# Fitting a helical minibinder to an antibiotic biosynthesis monooxygenase

The target was a protein from Pseudomonadota annotated as an antibiotic biosynthesis monooxygenase, or possibly one domain of it.

Target sequence: MYGLISKMKTLPGQRDTLVGILVQGSKAMPGCIHYIIAKDIHDEHTLWVVETWESAQAHQSSLSLPTVVEAMARGQPLVAEVERRIETLPVSIASCN

The binder was a minibinder of 81 residues.

Starting sequence: QVYFDLDDFDDEDAYIFRRYVKLYRKGFRKQIKKYKRYYKKKGDPKEFRKFLKKYRKRYQYWFRRFIKQIKKLFKKRRKQQ

Predicted structure:
């Protein structure tokens, strides 16, 4: 499994717009296990994206999907900074019951 | 605008490529205009210049990566045809 944790800061007033773009662009991505978009509780311009993929190659292949390419074209102009981008090796995915 | 090698594209791929590039560039120009007005109203031209310098650097970096992803999309489409 391949994991990616991103912390992004948007241009002022653009966080909700970027969230909507990421929601649309993340539909139907082969090999994606989780795609979590979260607004930062304290900073109104910050959001987090937590991704889990079957493999690094599955993630790389997703970047060429037409819906993902369009989302990048619309969304990247709204990003002021990528403050963190952390690659991980997820070892388990557990439901907490 | 980035020069594109015509040998890499058929007419359909060239049309789709130009569409995505136009969409990307339009988004960046729209934000530059929006925040130029914003900083002008605040009377803070130094903050706009600081914003613009950072934003243009990010545009160049992300634009290069975006072009690579579109080229991969077209390569994948040709193999499926």
């Amino acid at each position: 499994m391949y994991g990616l944790i991103s912390k992004m800061k948007t241009l002022p007033g653009q966080r909700d717009t970027l969230v909507g773009i990421l929601v649309q662009g993340s539909k139907a991505m082969p090999g994606c296990i989780h795609y979590i978009i979260a607004k930062d509780i304290h900073d109104e311009h910050t959001l987090w994206v937590v991704e889990t993929w079957e493999s690094a190659q599955a993630h790389q292949s997703s970047l060429s999907l037409p819906t993902v390419v369009e989302a990048m074209a619309r969304g990247q102009p709204l990003v002021a900074e990528v403050e963190r981008r952390i690659e991980t090796l997820p070892v388990s995915i557990a439901s907490c019951n | 605008q980035v020069y594109f090698d015509l040998d890499d594209f058929d007419d359909e791929d060239a049309y789709i490529f130009r569409r995505y590039v136009k969409l990307y560039r339009k988004g960046f120009r729209k934000q530059i205009k929006k925040y130029k007005r914003y900083y002008k109203k605040k009377g803070d031209p130094k903050e706009f210049r600081k914003f613009l310098k950072k934003y243009r650097k990010r545009y160049q970096y992300w634009f290069r990566r975006f072009i690579k992803q579109i080229k991969k999309l077209f390569k994948k489409r040709r193999k499926q045809q």

The site on the target comprised a helical stretch from Gln60 to Leu78, a strand following Val79, and a neighboring loop carrying Leu11 and Pro12. The binder laid two helices across this surface. In each round, substitutions were made in the best design so far, called the working design. All structures and binding effects were computed rather than measured, and may be mistaken.

## Around target Pro77 and the adjoining strand

According to the prediction in round 1, Leu23→Tyr + Phe28→Met made the binder far worse at holding the target. In the first binder helix, Leu23 had rested against target Ala73 and Arg74, and Phe28 against target Gln76 and Pro77. The variant could not be placed reliably on the target, so neither substitution could be singled out. It was dropped.

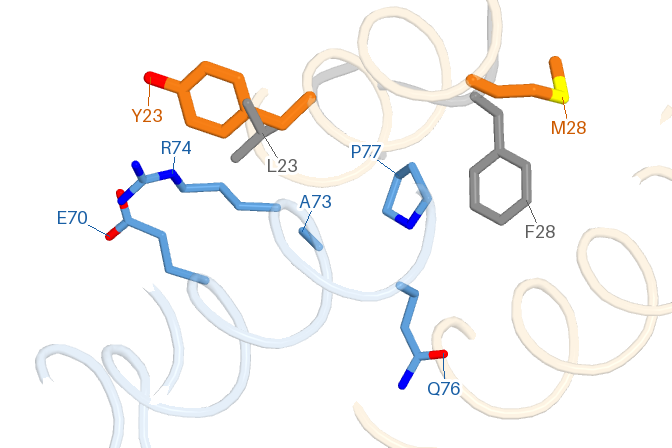
Leu23→Tyr + Phe28→Met, with old side chains in gray, new ones in orange, and target Glu70, Ala73, Arg74, Gln76 and Pro77 in blue. Each close-up shows one of several predicted models, with close polar atoms joined by dashes; the text goes by what most predictions agree on, which may be fewer bonds.

Round 2 examined Tyr55→Leu, which greatly diminished predicted binding. From the second binder helix, Tyr55 had touched target Leu11 and hydrogen-bonded to the backbone of target Pro77. Leucine is shorter and has no hydroxyl, which may explain why no dependable binding arrangement emerged. Tyrosine stayed.

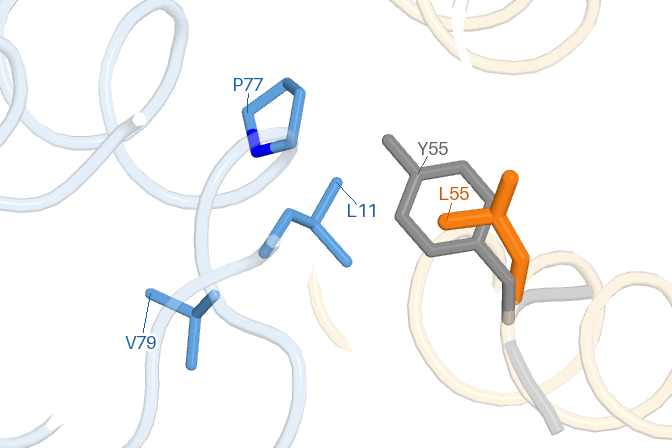
Tyr55→Leu, laid onto the earlier design's pose, beside target Leu11, Pro77 and Val79.

Engineered into the working design in round 3, Arg58→Tyr tightened modelled binding. The arginine had hydrogen-bonded to the backbone of target Ala80 and touched target Glu81. Tyrosine instead bonded to the backbone of target Gln76 and lay against target Val79, while binder Lys54 gained a salt bridge with target Glu81. Nonpolar packing and the new charge pair may both have helped. The substitution was carried forward.

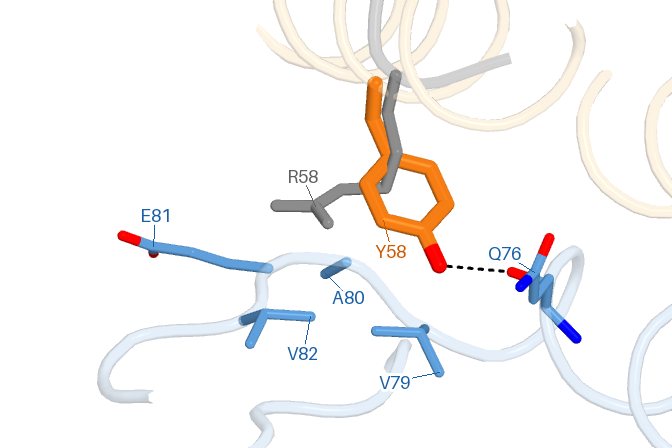
Arg58→Tyr with target Gln76, Val79, Ala80, Glu81 and Val82.

## Along the target's helical face

When Phe66→Met + Leu73→Tyr entered the second binder helix in round 4, predicted affinity fell steeply. Binder Phe66 had covered target Val69, Met72 and Ala73, and binder Leu73 had met target Ser64 and Pro66. Losing the flat ring or adding a bulky one might have spoiled this packing, but no trustworthy complex was obtained to distinguish the two. The pair was discarded.

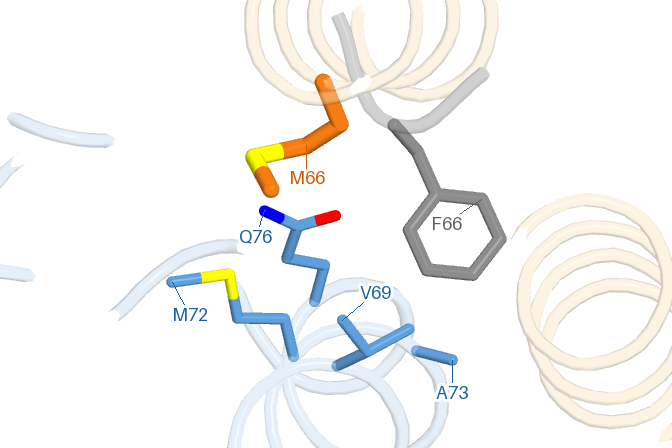
Phe66→Met facing target Val69, Met72, Ala73 and Gln76.

In round 5, the Gly27→Ile variant was compared with the working design, and its computed binding was judged far worse. Glycine, in the first binder helix, had only grazed target Pro77, whereas isoleucine pressed against both that residue and target Arg74. Binder Tyr24 also gained contact with target Pro77, and binder Tyr58 with target Val82. However, binder Phe28 lost target Gln76 and Pro77, and binder Gln31 lost the same proline. In this setting the added bulk seemingly displaced useful neighbors, and the variant was set aside.

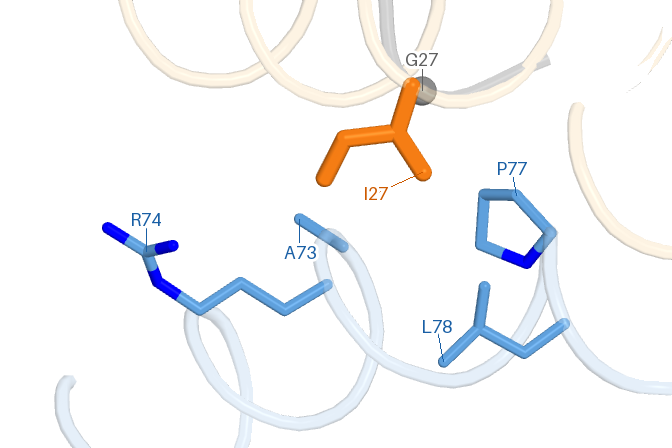
Gly27→Ile near target Ala73, Arg74, Pro77 and Leu78.

In round 6, Tyr55→Leu + Tyr58→Leu + Phe66→Tyr was predicted to render the binder far less sticky toward the target. Binder Tyr55 and Tyr58 had hydrogen-bonded to the target backbone at Pro77 and Gln76, which leucine side chains cannot do, and binder Phe66 had faced a nonpolar patch. The variant found no convincing placement and was rejected. Tyr55→Leu had caused as much harm alone, so little could be learned about its companions.

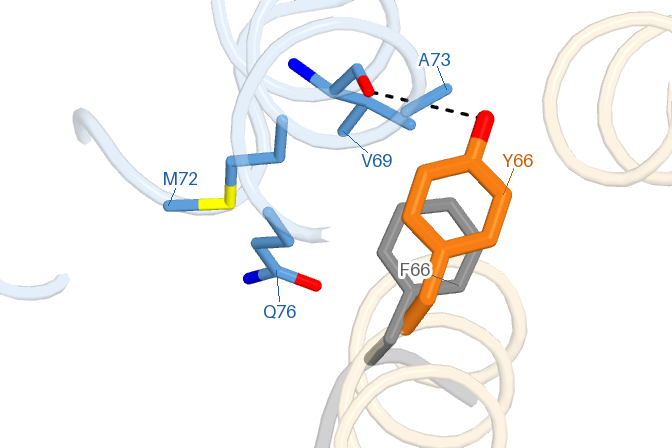
Phe66→Tyr with target Val69, Met72, Ala73 and Gln76.

By the prediction for round 7, Tyr20→Leu + Gln69→Asn + Leu73→Met made the binder better at holding the target. Binder Leu20 kept contact with target Glu70 but released target Val69, while binder Asn69 kept target Leu63 but released target Met72. The flexible binder Met73 reached target Val69 as well as Ser64 and Pro66, and binder Lys76 gained hydrogen bonds to target Ser64 and the target backbone at Ser61. This end of the second helix may have seated better, although no substitution was isolated. All three were adopted.

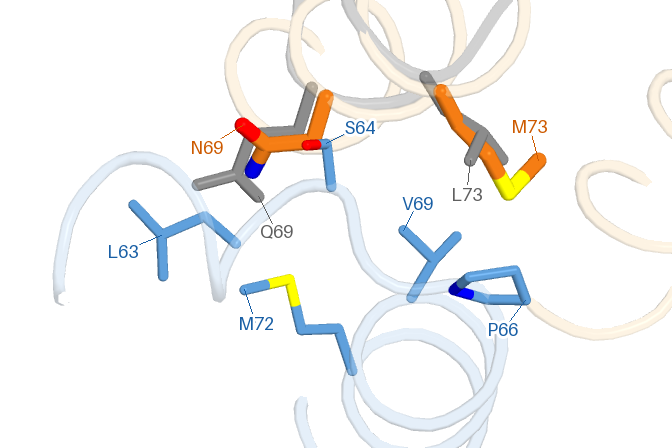
Gln69→Asn + Leu73→Met against target Leu63, Ser64, Pro66, Val69 and Met72.

## The center of the interface and its margins

Round 8 tested Trp62→Gln, and modelled binding was diminished. From the second binder helix, tryptophan had spanned target Gln76 and Val82. Glutamine touched and hydrogen-bonded to the former but no longer reached the latter, and binder Leu20 lost target Glu70. Here the new bond apparently did not repay the lost packing, and the working design was unchanged.

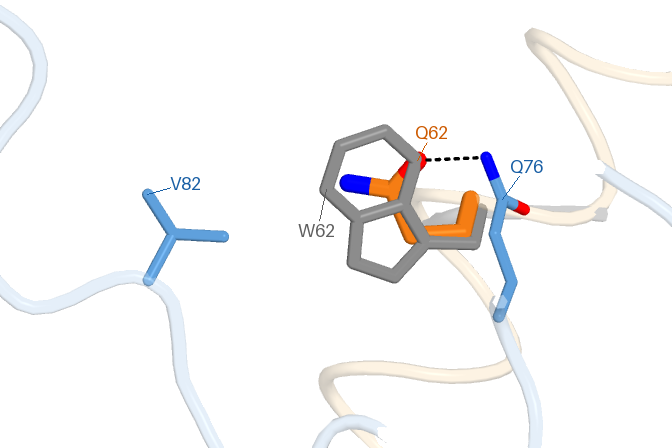
Trp62→Gln beside target Gln76 and Val82.

Introduced in round 9, Lys50→Arg roughly preserved predicted binding. Neither side chain at this position in the second binder helix made lasting contact with the target, and both are positively charged, which plausibly explained the indifference. Lysine was retained.

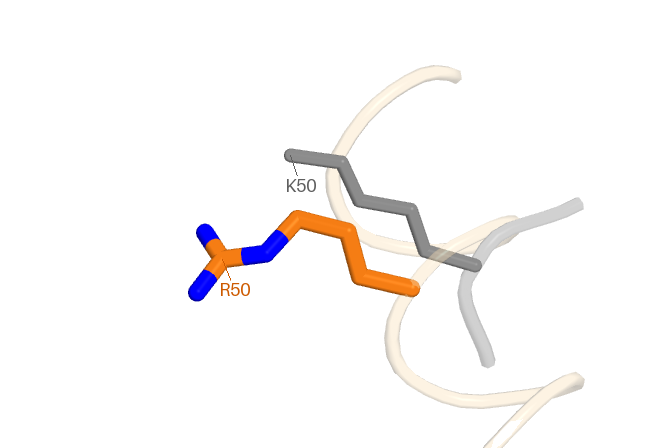
Lys50→Arg, with no target residue near enough to be drawn.

When Gly27→Ile + Gln31→Met + Trp62→Gln was put into the binder in round 10, expected affinity fell. Isoleucine again met target Arg74 and Pro77. Methionine kept the contact of binder Gln31 with target Leu11, but exchanged target Pro77 for Gln14 and Leu78. Binder Gln62 again bonded to target Gln76 and gave up target Val82, which binder Tyr58 picked up. Trp62→Gln had already hurt this working design alone and might have accounted for the decline. The set was not kept.

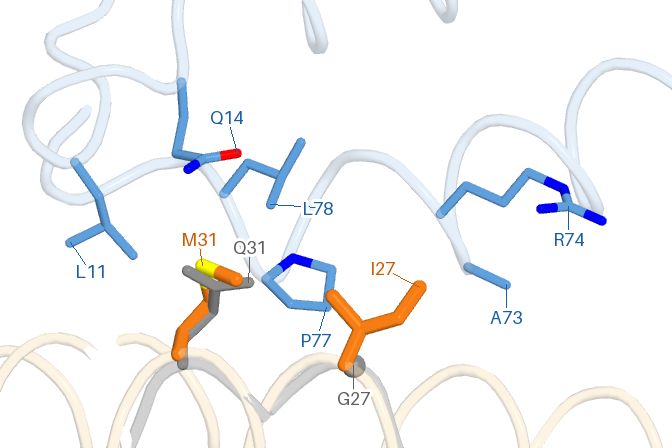
Gly27→Ile + Gln31→Met among target Leu11, Gln14, Ala73, Arg74, Pro77 and Leu78.

Round 11 weighed Leu23→Trp against the working design, and its predicted binding was judged far worse. Tryptophan retained leucine's contacts with target Ala73 and Arg74 and extended to target Glu70. That glutamate, however, lost its salt bridge with binder Arg19 and its packing with binder Leu20. The large ring probably intruded on these interactions, and leucine remained.

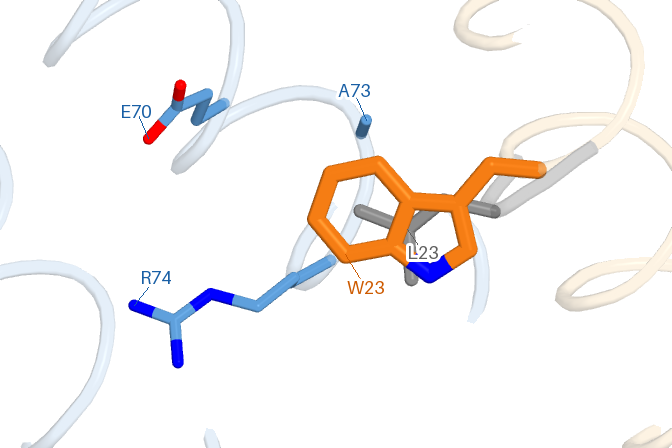
Leu23→Trp next to target Glu70, Ala73 and Arg74.

## The target's strand and Leu11–Pro12 loop

In round 12, Tyr58→Asn left the modelled binder about as sticky toward the target as before. By this stage the tyrosine only packed against target Val79, and asparagine replaced that contact with a hydrogen bond to the same residue's backbone. The exchange appeared roughly even, so the working design stood.

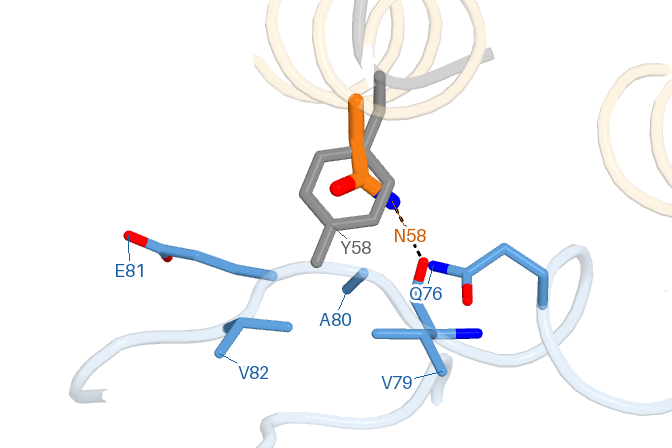
Tyr58→Asn with target Gln76, Val79, Ala80, Glu81 and Val82.

According to the calculation in round 13, Tyr35→Leu + Tyr58→Asn + Trp62→Gln made the binder better at holding the target. Binder Leu35 still touched target Pro12, but lacked tyrosine's hydrogen bond to that residue's backbone and its contact with target Leu11. Binder Asn58 bonded to the backbone of target Val79 and also touched target Ala80. Binder Gln62 met only target Gln76, and binder Gln31 gained target Gln14. Separately, Tyr58→Asn had been neutral and Trp62→Gln harmful, and the contacts did not clearly explain the joint gain. All three were carried forward.

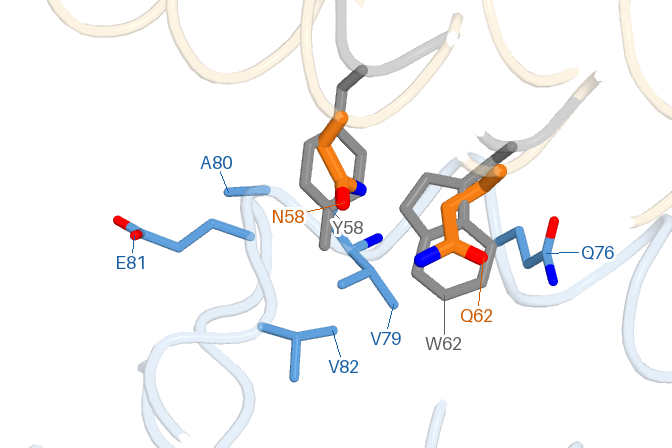
Tyr58→Asn + Trp62→Gln beside target Gln76 and Val79 through Val82.

Round 14 examined Leu20→Lys + Gln31→Tyr + Tyr55→Phe, which sharply diminished computed binding. Binder Leu20 had touched target Glu70, and binder Gln31 had nestled among target Leu11, Gln14, Pro77 and Leu78. Phenylalanine lacks the hydroxyl with which binder Tyr55 could bond to the backbone of target Pro77. That loss was a plausible cause, as was crowding at binder position 31, but the complex was too uncertain to tell. The variant was dropped.

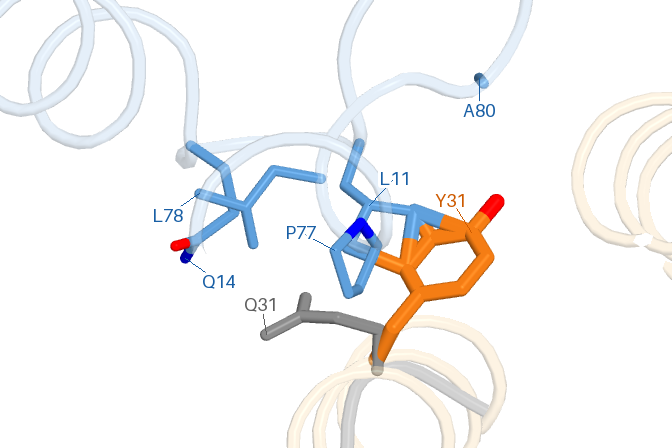
Gln31→Tyr amid target Leu11, Gln14, Pro77, Leu78 and Ala80.

## From target Gln60 to Pro77

Built into the working design in round 15, Leu20→Ile + Leu23→Pro greatly loosened predicted binding. Binder position 20 shifted from target Glu70 to Val69, and proline lost leucine's hold on target Ala73 and Arg74. Distant contacts changed too, including loss of the bond from binder Lys76 to the backbone of target Ser61. Proline cannot donate a backbone hydrogen bond and may have distorted the first helix. Neither substitution was kept.

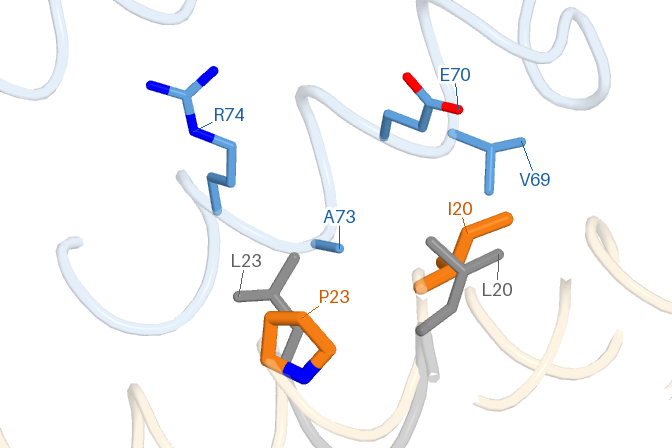
Leu20→Ile + Leu23→Pro opposite target Val69, Glu70, Ala73 and Arg74.

When Ala14→Arg + Gly27→Ile was put into the first binder helix in round 16, predicted affinity rose. Binder position 14 made no persistent target contact before or after. Isoleucine reached target Arg74 and Pro77, and binder Tyr24 gained that proline as binder Gln31 lost it. Unlike in round 5, no contacts of binder Phe28 were lost, so the altered interface may have accommodated isoleucine more readily. An indirect contribution from the arginine could not be excluded. Both substitutions joined the working design.

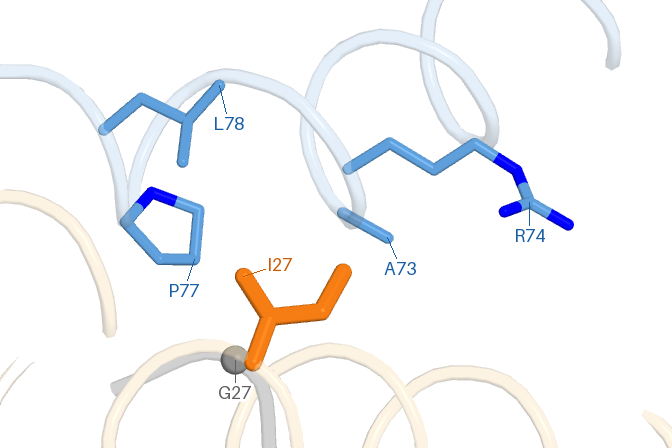
Gly27→Ile with target Ala73, Arg74, Pro77 and Leu78.

In round 17, Asn69→Val + Lys72→Gln was assessed against the working design, and its modelled binding was judged worse. Valine kept target Leu63 and added target Met72, while glutamine hydrogen-bonded to target Gln60, which lysine had merely brushed. Yet binder Lys76 lost its bonds to target Ser61 and Ser64, and binder Tyr55 lost target Val79. These losses presumably outweighed the local gains, and the pair was discarded.

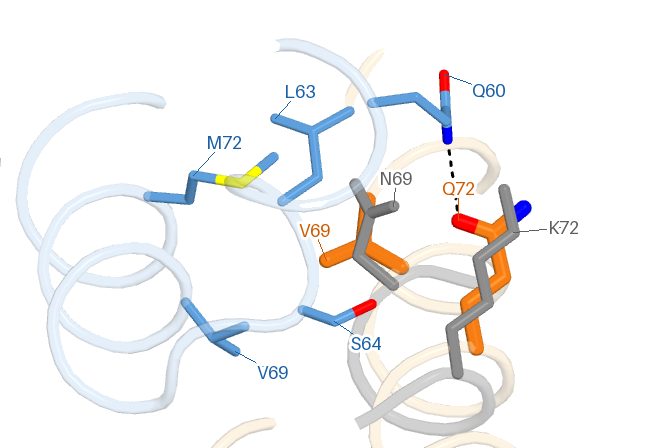
Asn69→Val + Lys72→Gln near target Gln60, Leu63, Ser64, Val69 and Met72.

In round 18, Leu20→Lys + Leu23→Phe + Leu35→Met was computed to render the binder far less sticky toward the target. Binder Lys20 formed a salt bridge with target Glu70, but binder Arg19 lost its own. Phenylalanine made no sustained target contact, binder Ile27 lost target Arg74, and methionine simply retained target Pro12. Renewed contacts from binder Phe28 to target Gln76 and Pro77 did not compensate. Loss of the fit of binder Leu23 was a likely contributor, and the set was rejected.

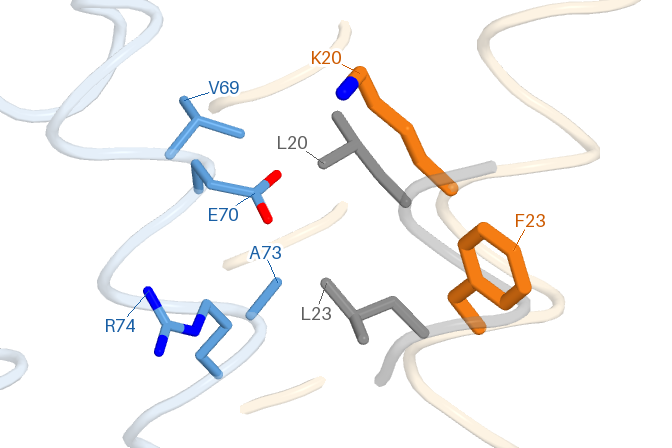
Leu20→Lys + Leu23→Phe facing target Val69, Glu70, Ala73 and Arg74.

## The interface as a whole

The best design was the one from round 16. Relative to the start, it carried Ala14→Arg + Tyr20→Leu + Gly27→Ile + Tyr35→Leu + Arg58→Asn + Trp62→Gln + Gln69→Asn + Leu73→Met. Its predicted binding was far better, and its interface was modelled with confidence.

Final sequence: QVYFDLDDFDDEDRYIFRRLVKLYRKIFRKQIKKLKRYYKKKGDPKEFRKFLKKYRKNYQYQFRRFIKNIKKMFKKRRKQQ

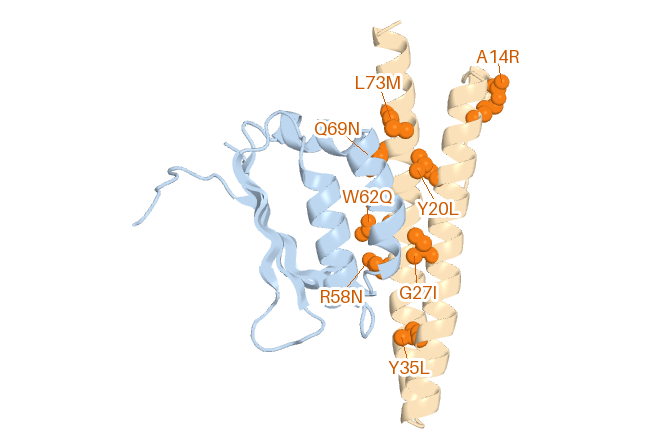
The whole final complex, with the target in pale blue, the binder in pale orange, and side chains that differ from the start as orange spheres.

The predictions most clearly favored a medium-sized aliphatic side chain, leucine, at binder position 23 against target Ala73 and Arg74, and a tyrosine at binder position 55, packed on target Leu11, Pro77 and Val79 and bonded to the proline's backbone. Combined substitutions gave less direct support to nonpolar binder Phe66 and Met73 around target Val69.

Around this core, the favored design paired positively charged binder Arg19 and Lys54 with target Glu70 and Glu81, bonded binder Lys76 to target Ser61 and Ser64, and set binder Gln31 and Leu35 against the target loop. Binder position 58 could engage target Val79 through either an aromatic ring or a small hydrogen-bonding amide. Binder Ile27 and Gln62 were favored only in particular combinations.

The predictions argued against aromatic residues or proline at binder position 23, against removing the tyrosine at binder position 55, and against gaining a local contact at the expense of the salt bridge of binder Arg19 or the hydrogen bonds of binder Lys76.